Fitting a nanobody to a DUF6876 protein

The starting design is a nanobody (VHH) that sits against a helical stretch of its target, a DUF6876 domain-containing protein from Acaryochloris, using all three CDR loops and part of its framework. All structures and binding outcomes here are computed by a predictive model, and none is measured.

Target sequence: MITAEALQQNLAHCTGTEQWYRHPLGITYTDGIKILTEDAQCMWLVDAITSHQKSYQIIYNPDLQEFQLWLLKVNEDRSAILACYEDSPSTCEPAISQLIPSTDFPMQEIKLYMEQGTLLLPSEH

Starting design: EVQLVESGGGLVQPGGSLTLSCAASGSITPFFPRAWYRQAPGKKRELVAGIMDDGDTVYMDSVKGRFTISRDNAKNSVYLQMNSLRAEDTAVYYCTAVNLLRGSVGYRTYWGQGTLVTVSS

Numbering runs sequentially along each chain, without an antibody scheme. Binder residues P33, A35, L47, M52, V58 and V98 surround the target's Y60, while R34, Y37 and I51 hydrogen-bond with it. In CDR3, L100 meets target I59, Y107 reaches target Q53, I58, I59 and Q65, and T109 bonds to that same glutamine. Each mutant is built on and compared with the incumbent, the best design so far.

What does G50Y do in CDR2?

Result: The mutant is a far poorer predicted binder and is dropped. G50 only grazes target Y60, and with tyrosine there the nanobody cannot be placed reliably. A large ring probably crowds the space the target's tyrosine occupies.

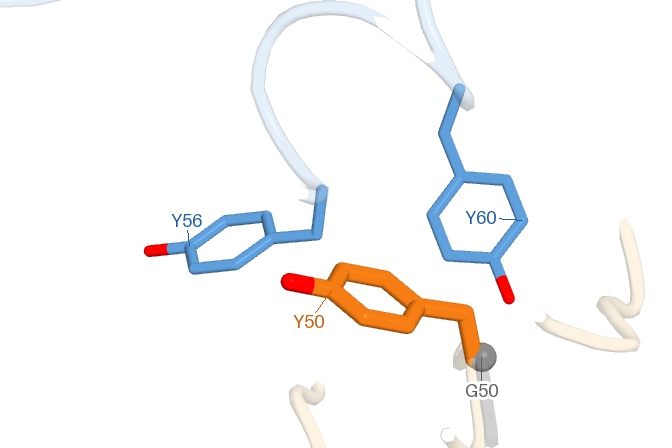
G50Y is overlaid on the earlier pose, with the old residue gray, the new one orange, and target Y56 and Y60 blue. Dashes in these pictures mark polar contacts in a single prediction; a bond that most other predictions lack is treated as absent in the text.

How does G50A fare?

Result: It too is a far poorer predicted binder. Adding one methyl group beside target Y60 leaves no dependable pose. Either space is very tight or the backbone needs a shape that glycine adopts more easily.

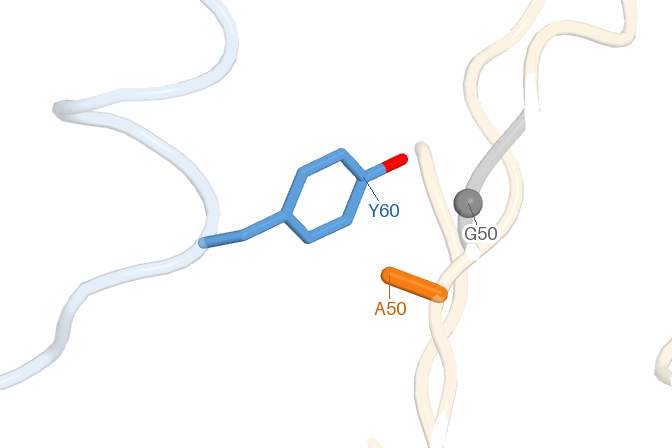
G50A is shown beside target Y60.

What follows from P33L+I51L, in CDR1 and CDR2?

Result: The pair makes a much poorer predicted binder. P33 rests against target I59 and Y60, and the I51 backbone bonds to Y60, but the mutant has no trustworthy pose. Either leucine could distort this pocket, and their effects cannot be separated.

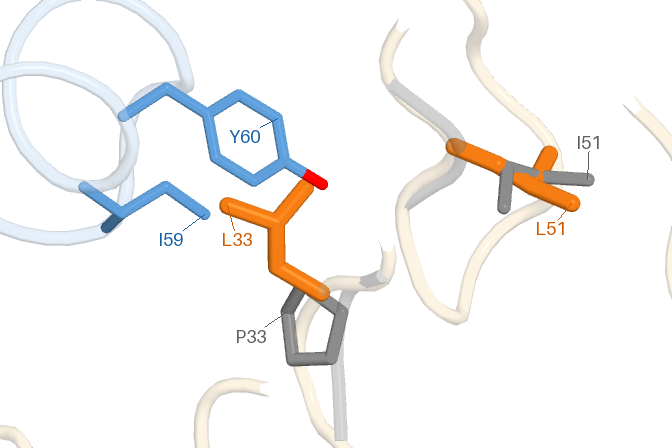
P33L+I51L is overlaid on the earlier pose near target I59 and Y60.

What does S104Y+G106R do in CDR3?

Result: This is a better predicted binder and becomes the incumbent. Neither old residue has a steady partner. Now Y104 lies against target R22, R106 hydrogen-bonds to the backbone of target Q116, and the intervening V105 gains packing with target G26. The longer side chains seem to extend the interface beyond the helix, though neither can be credited alone.

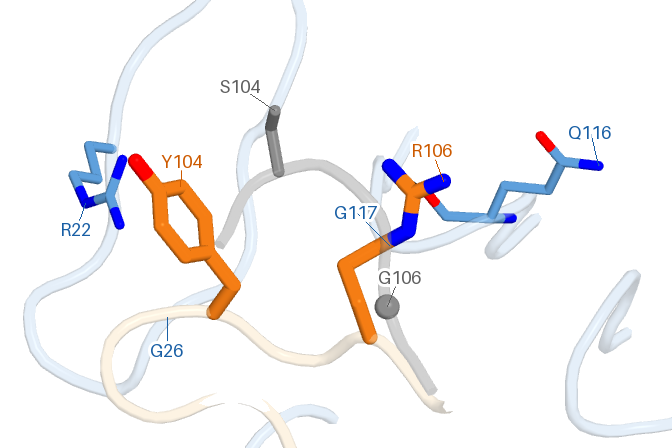
S104Y+G106R appears with target R22, G26, Q116 and G117, the old binder overlaid on the new pose.

What about V105L, between those two positions?

Result: The mutant is a comparable predicted binder, so valine stays. Both residues form a backbone-to-backbone hydrogen bond with target G26 and touch I27 and Q53, although leucine loses the packing on G26. The shared contacts may explain the tie.

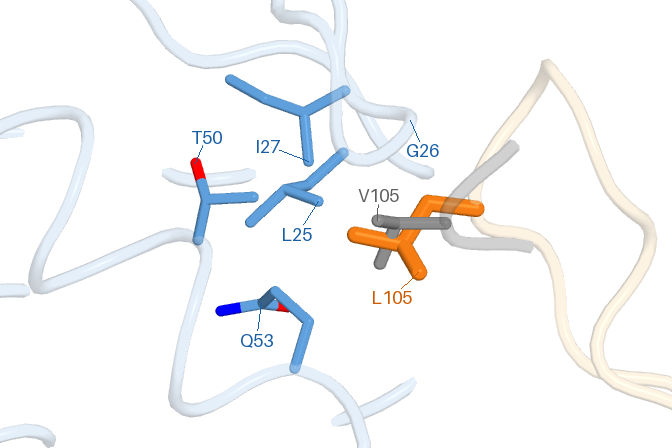
V105L is shown among target L25, G26, I27, T50 and Q53.

How does the design respond to A35V in CDR1?

Result: It becomes a far poorer predicted binder, and alanine stays. A35 touches target Y60 directly, whereas valine yields no convincing pose. Its branched side chain probably takes room that the ring needs.

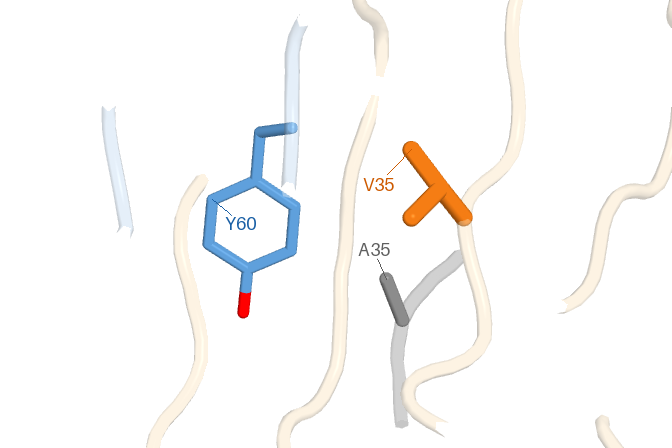
A35V is shown next to target Y60.

What happens with M52I in CDR2?

Result: This is a poorer predicted binder and is set aside. Both side chains touch target Y56, I59 and Y60, so the contacts do not explain the loss. Flexible methionine may fit the surface more closely than branched isoleucine.

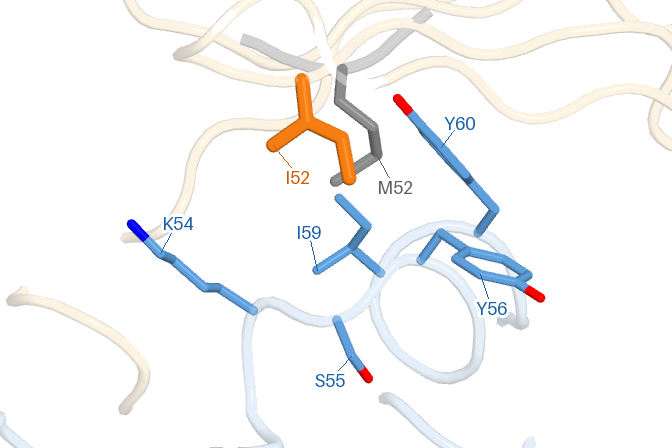
M52I appears with target K54, S55, Y56, I59 and Y60.

What comes of V98F+G103D in CDR3?

Result: A far poorer predicted binder emerges, with no reliable pose. In the incumbent, V98 touches target Y60 and the G103 backbone bonds to target R22. Phenylalanine may overfill the pocket, aspartate may restrict the loop, or both.

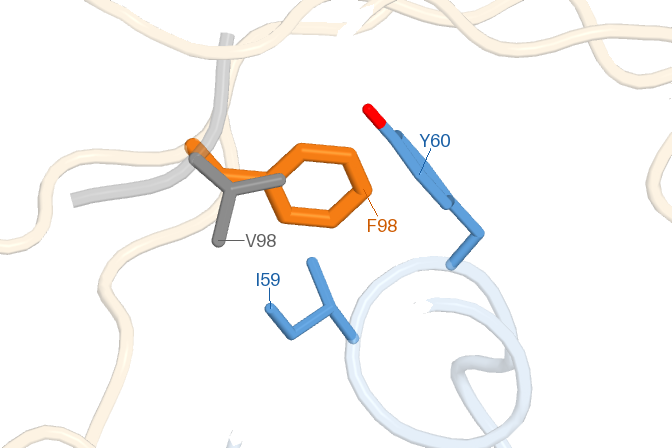
V98F is shown with target I59 and Y60.

What does P33A do in CDR1?

Result: The mutant is a better predicted binder and takes over as incumbent. A33 keeps proline's contact with target Y60 but gives up I59, while the neighboring F32 gains target K54 and I59. Binder R34 and V98 lose their contacts with Y60. Replacing the rigid proline with a small residue plausibly lets the loop settle and bring F32 into play.

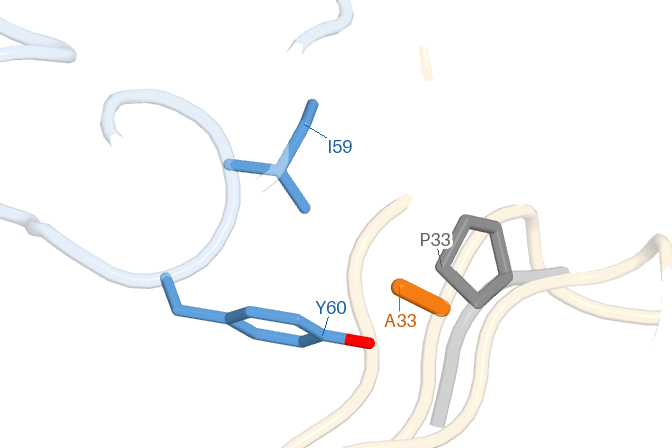
P33A is shown beside target I59 and Y60.

How does F32L fare next door?

Result: Leucine gives a poorer predicted binder, so F32 stays. Phenylalanine spans target K54 and I59, while leucine touches only I59, which binder V98 now also meets. The broad ring seems better suited to covering the lysine's hydrocarbon stem.

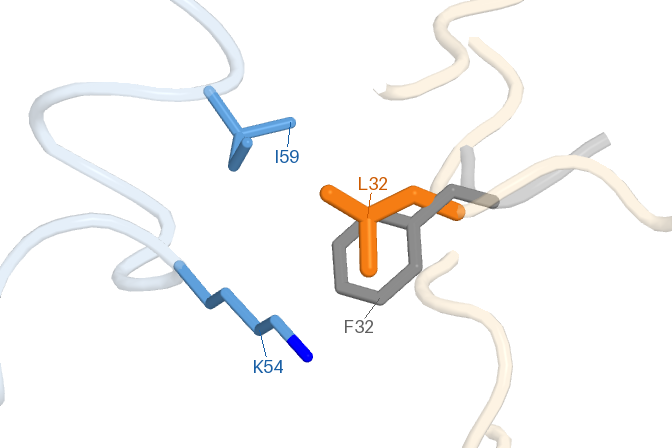
F32L appears with target K54 and I59.

What is the effect of Y104T in CDR3?

Result: It is a poorer predicted binder and is not kept. In this incumbent Y104 lies against target T28, whereas threonine merely brushes G26. The shorter side chain probably cannot reach across the strand surface.

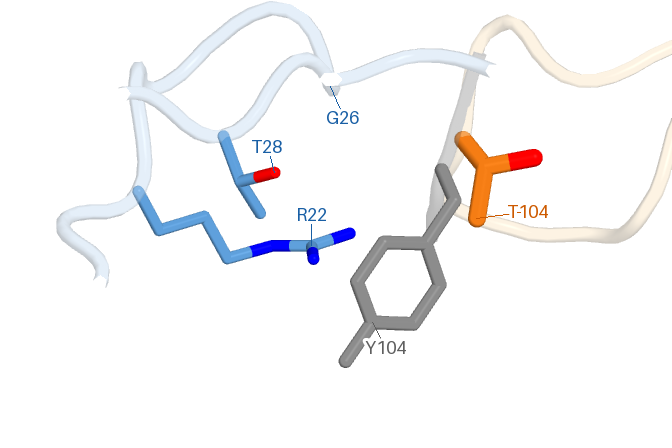
Y104T is shown near target R22, G26 and T28.

What happens when they are combined as F32L+Y104T?

Result: The double mutant is also a poorer predicted binder than the incumbent. L32 holds target I59 but loses K54, and T104 trades target T28 for a glancing contact with G26. Neither change appears to make up for the other.

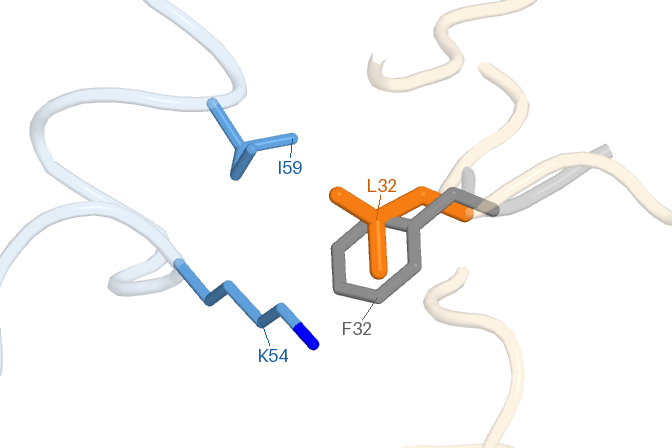
F32L from the double mutant is shown with target K54 and I59.

What does D53R+V105L do, across CDR2 and CDR3?

Result: It makes a far poorer predicted binder. Binder position 53 has no steady target contact before or after. L105 keeps valine's contacts and adds target L25 and K54, but binder L100 loses K54, and Y107 loses target I58 and one hydrogen bond to Q53. The earlier tie for V105L casts suspicion on the charge reversal, but that comparison precedes P33A, so the cause remains open.

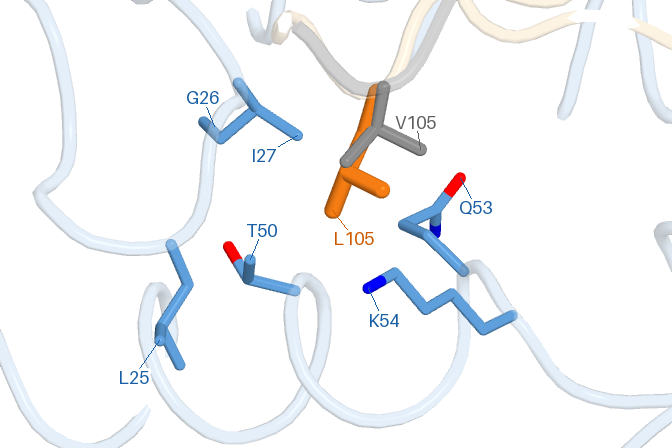
V105L appears among target L25, G26, I27, T50, Q53 and K54.

How does G50M fare in CDR2?

Result: Methionine gives a much poorer predicted binder, and glycine stays. Where G50 scarcely meets target Y60, M50 presses on Y56 and Y60, and the pose shifts. Binder Y37 gains packing with Y60, but I51 loses its bond to that residue and M52 loses target I59 and Y60. As with alanine and tyrosine, a side chain here seems to obstruct the pocket.

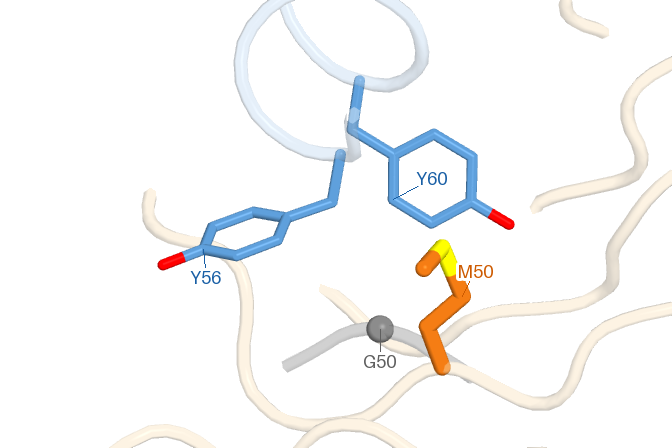
G50M is shown with target Y56 and Y60.

What follows from Y107R in CDR3?

Result: This mutant is a far poorer predicted binder. Y107 hydrogen-bonds to both the backbone and side chain of target Q53 and lies against I58, I59 and Q65. Arginine retains only Q65. A flexible, charged chain apparently cannot replace a ring that combines nonpolar packing with a hydrogen-bonding hydroxyl.

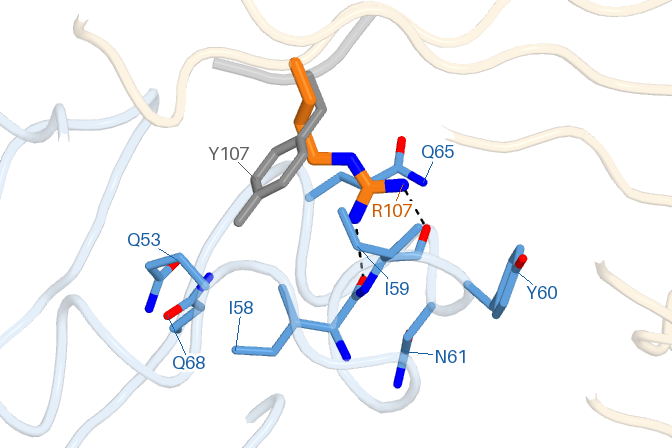
Y107R appears with target Q53, I58, I59, Y60, N61, Q65 and Q68.

What comes of V98I+Y104T in CDR3?

Result: It is about as good a predicted binder as the incumbent, which stays. V98 only skims target I59 and Q65, while I98 reaches Y60. T104 again loses target T28. Elsewhere R106 gains target G117, F32 and L100 lose target K54, and M52 loses target Y60. Since Y104T alone is poorer, the slightly larger I98 appears to compensate.

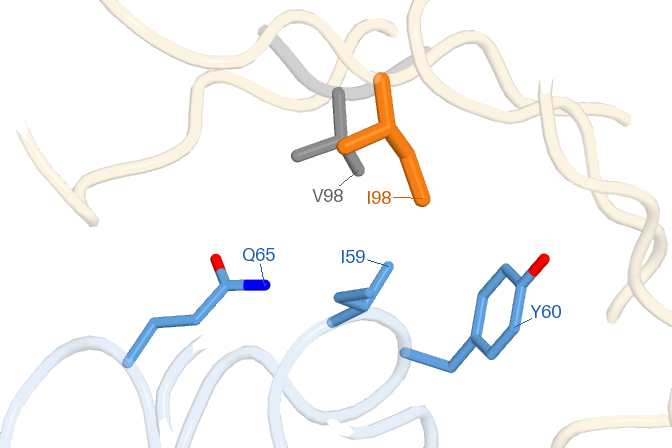
V98I is shown near target I59, Y60 and Q65.

What does L100Q+Y104T do in the same loop?

Result: The pair gives a poorer predicted binder and is dropped. L100 rests on target K54, but polar Q100 finds no steady partner, and T104 slips from target T28 to a faint touch on G26. R106 gains target G117, while F32 loses target K54, V105 its packing on G26, and Y107 one bond to Q53. Y104T is already poorer alone, so the share due to L100Q is unclear.

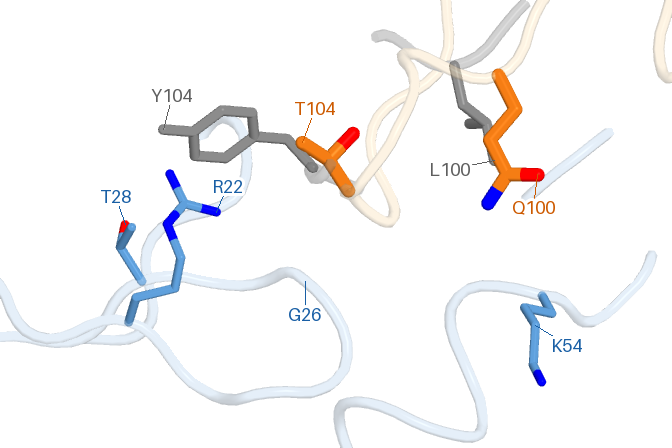
L100Q+Y104T appears with target R22, G26, T28 and K54.

The best design overall carries P33A+S104Y+G106R. It is a far better predicted binder than the start, with an interface modelled at moderate confidence.

Final design: EVQLVESGGGLVQPGGSLTLSCAASGSITPFFARAWYRQAPGKKRELVAGIMDDGDTVYMDSVKGRFTISRDNAKNSVYLQMNSLRAEDTAVYYCTAVNLLRGYVRYRTYWGQGTLVTVSS

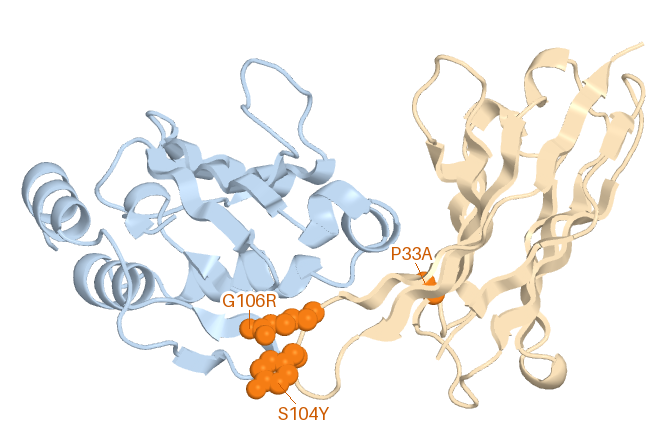
The whole final complex shows the target in pale blue and the binder in pale orange, with the side chains of P33A+S104Y+G106R as orange spheres.

The predictions favor a close-fitting pocket for target Y60. That means small binder residues at A33, A35 and G50, nonpolar walls from L47, M52 and V58, and hydrogen bonds from Y37 and the I51 backbone. Beside the pocket they favor aromatic rings, with F32 over target K54 and I59, and Y107 linking target Q53 to I58, I59 and Q65.

They also favor a CDR3 that reaches past the helix, with Y104 on target T28, V105 paired with the backbone of target G26, and R106 bonded to that of Q116. The changes to avoid for predicted binding are added bulk at binder positions 35 and 50, isoleucine at 52, and loss of the rings at 32, 104 and 107. Leucine at 33 or 51, arginine at 53, phenylalanine at 98, glutamine at 100 and aspartate at 103 deserve caution, though each fares poorly only as part of a pair and is untested alone.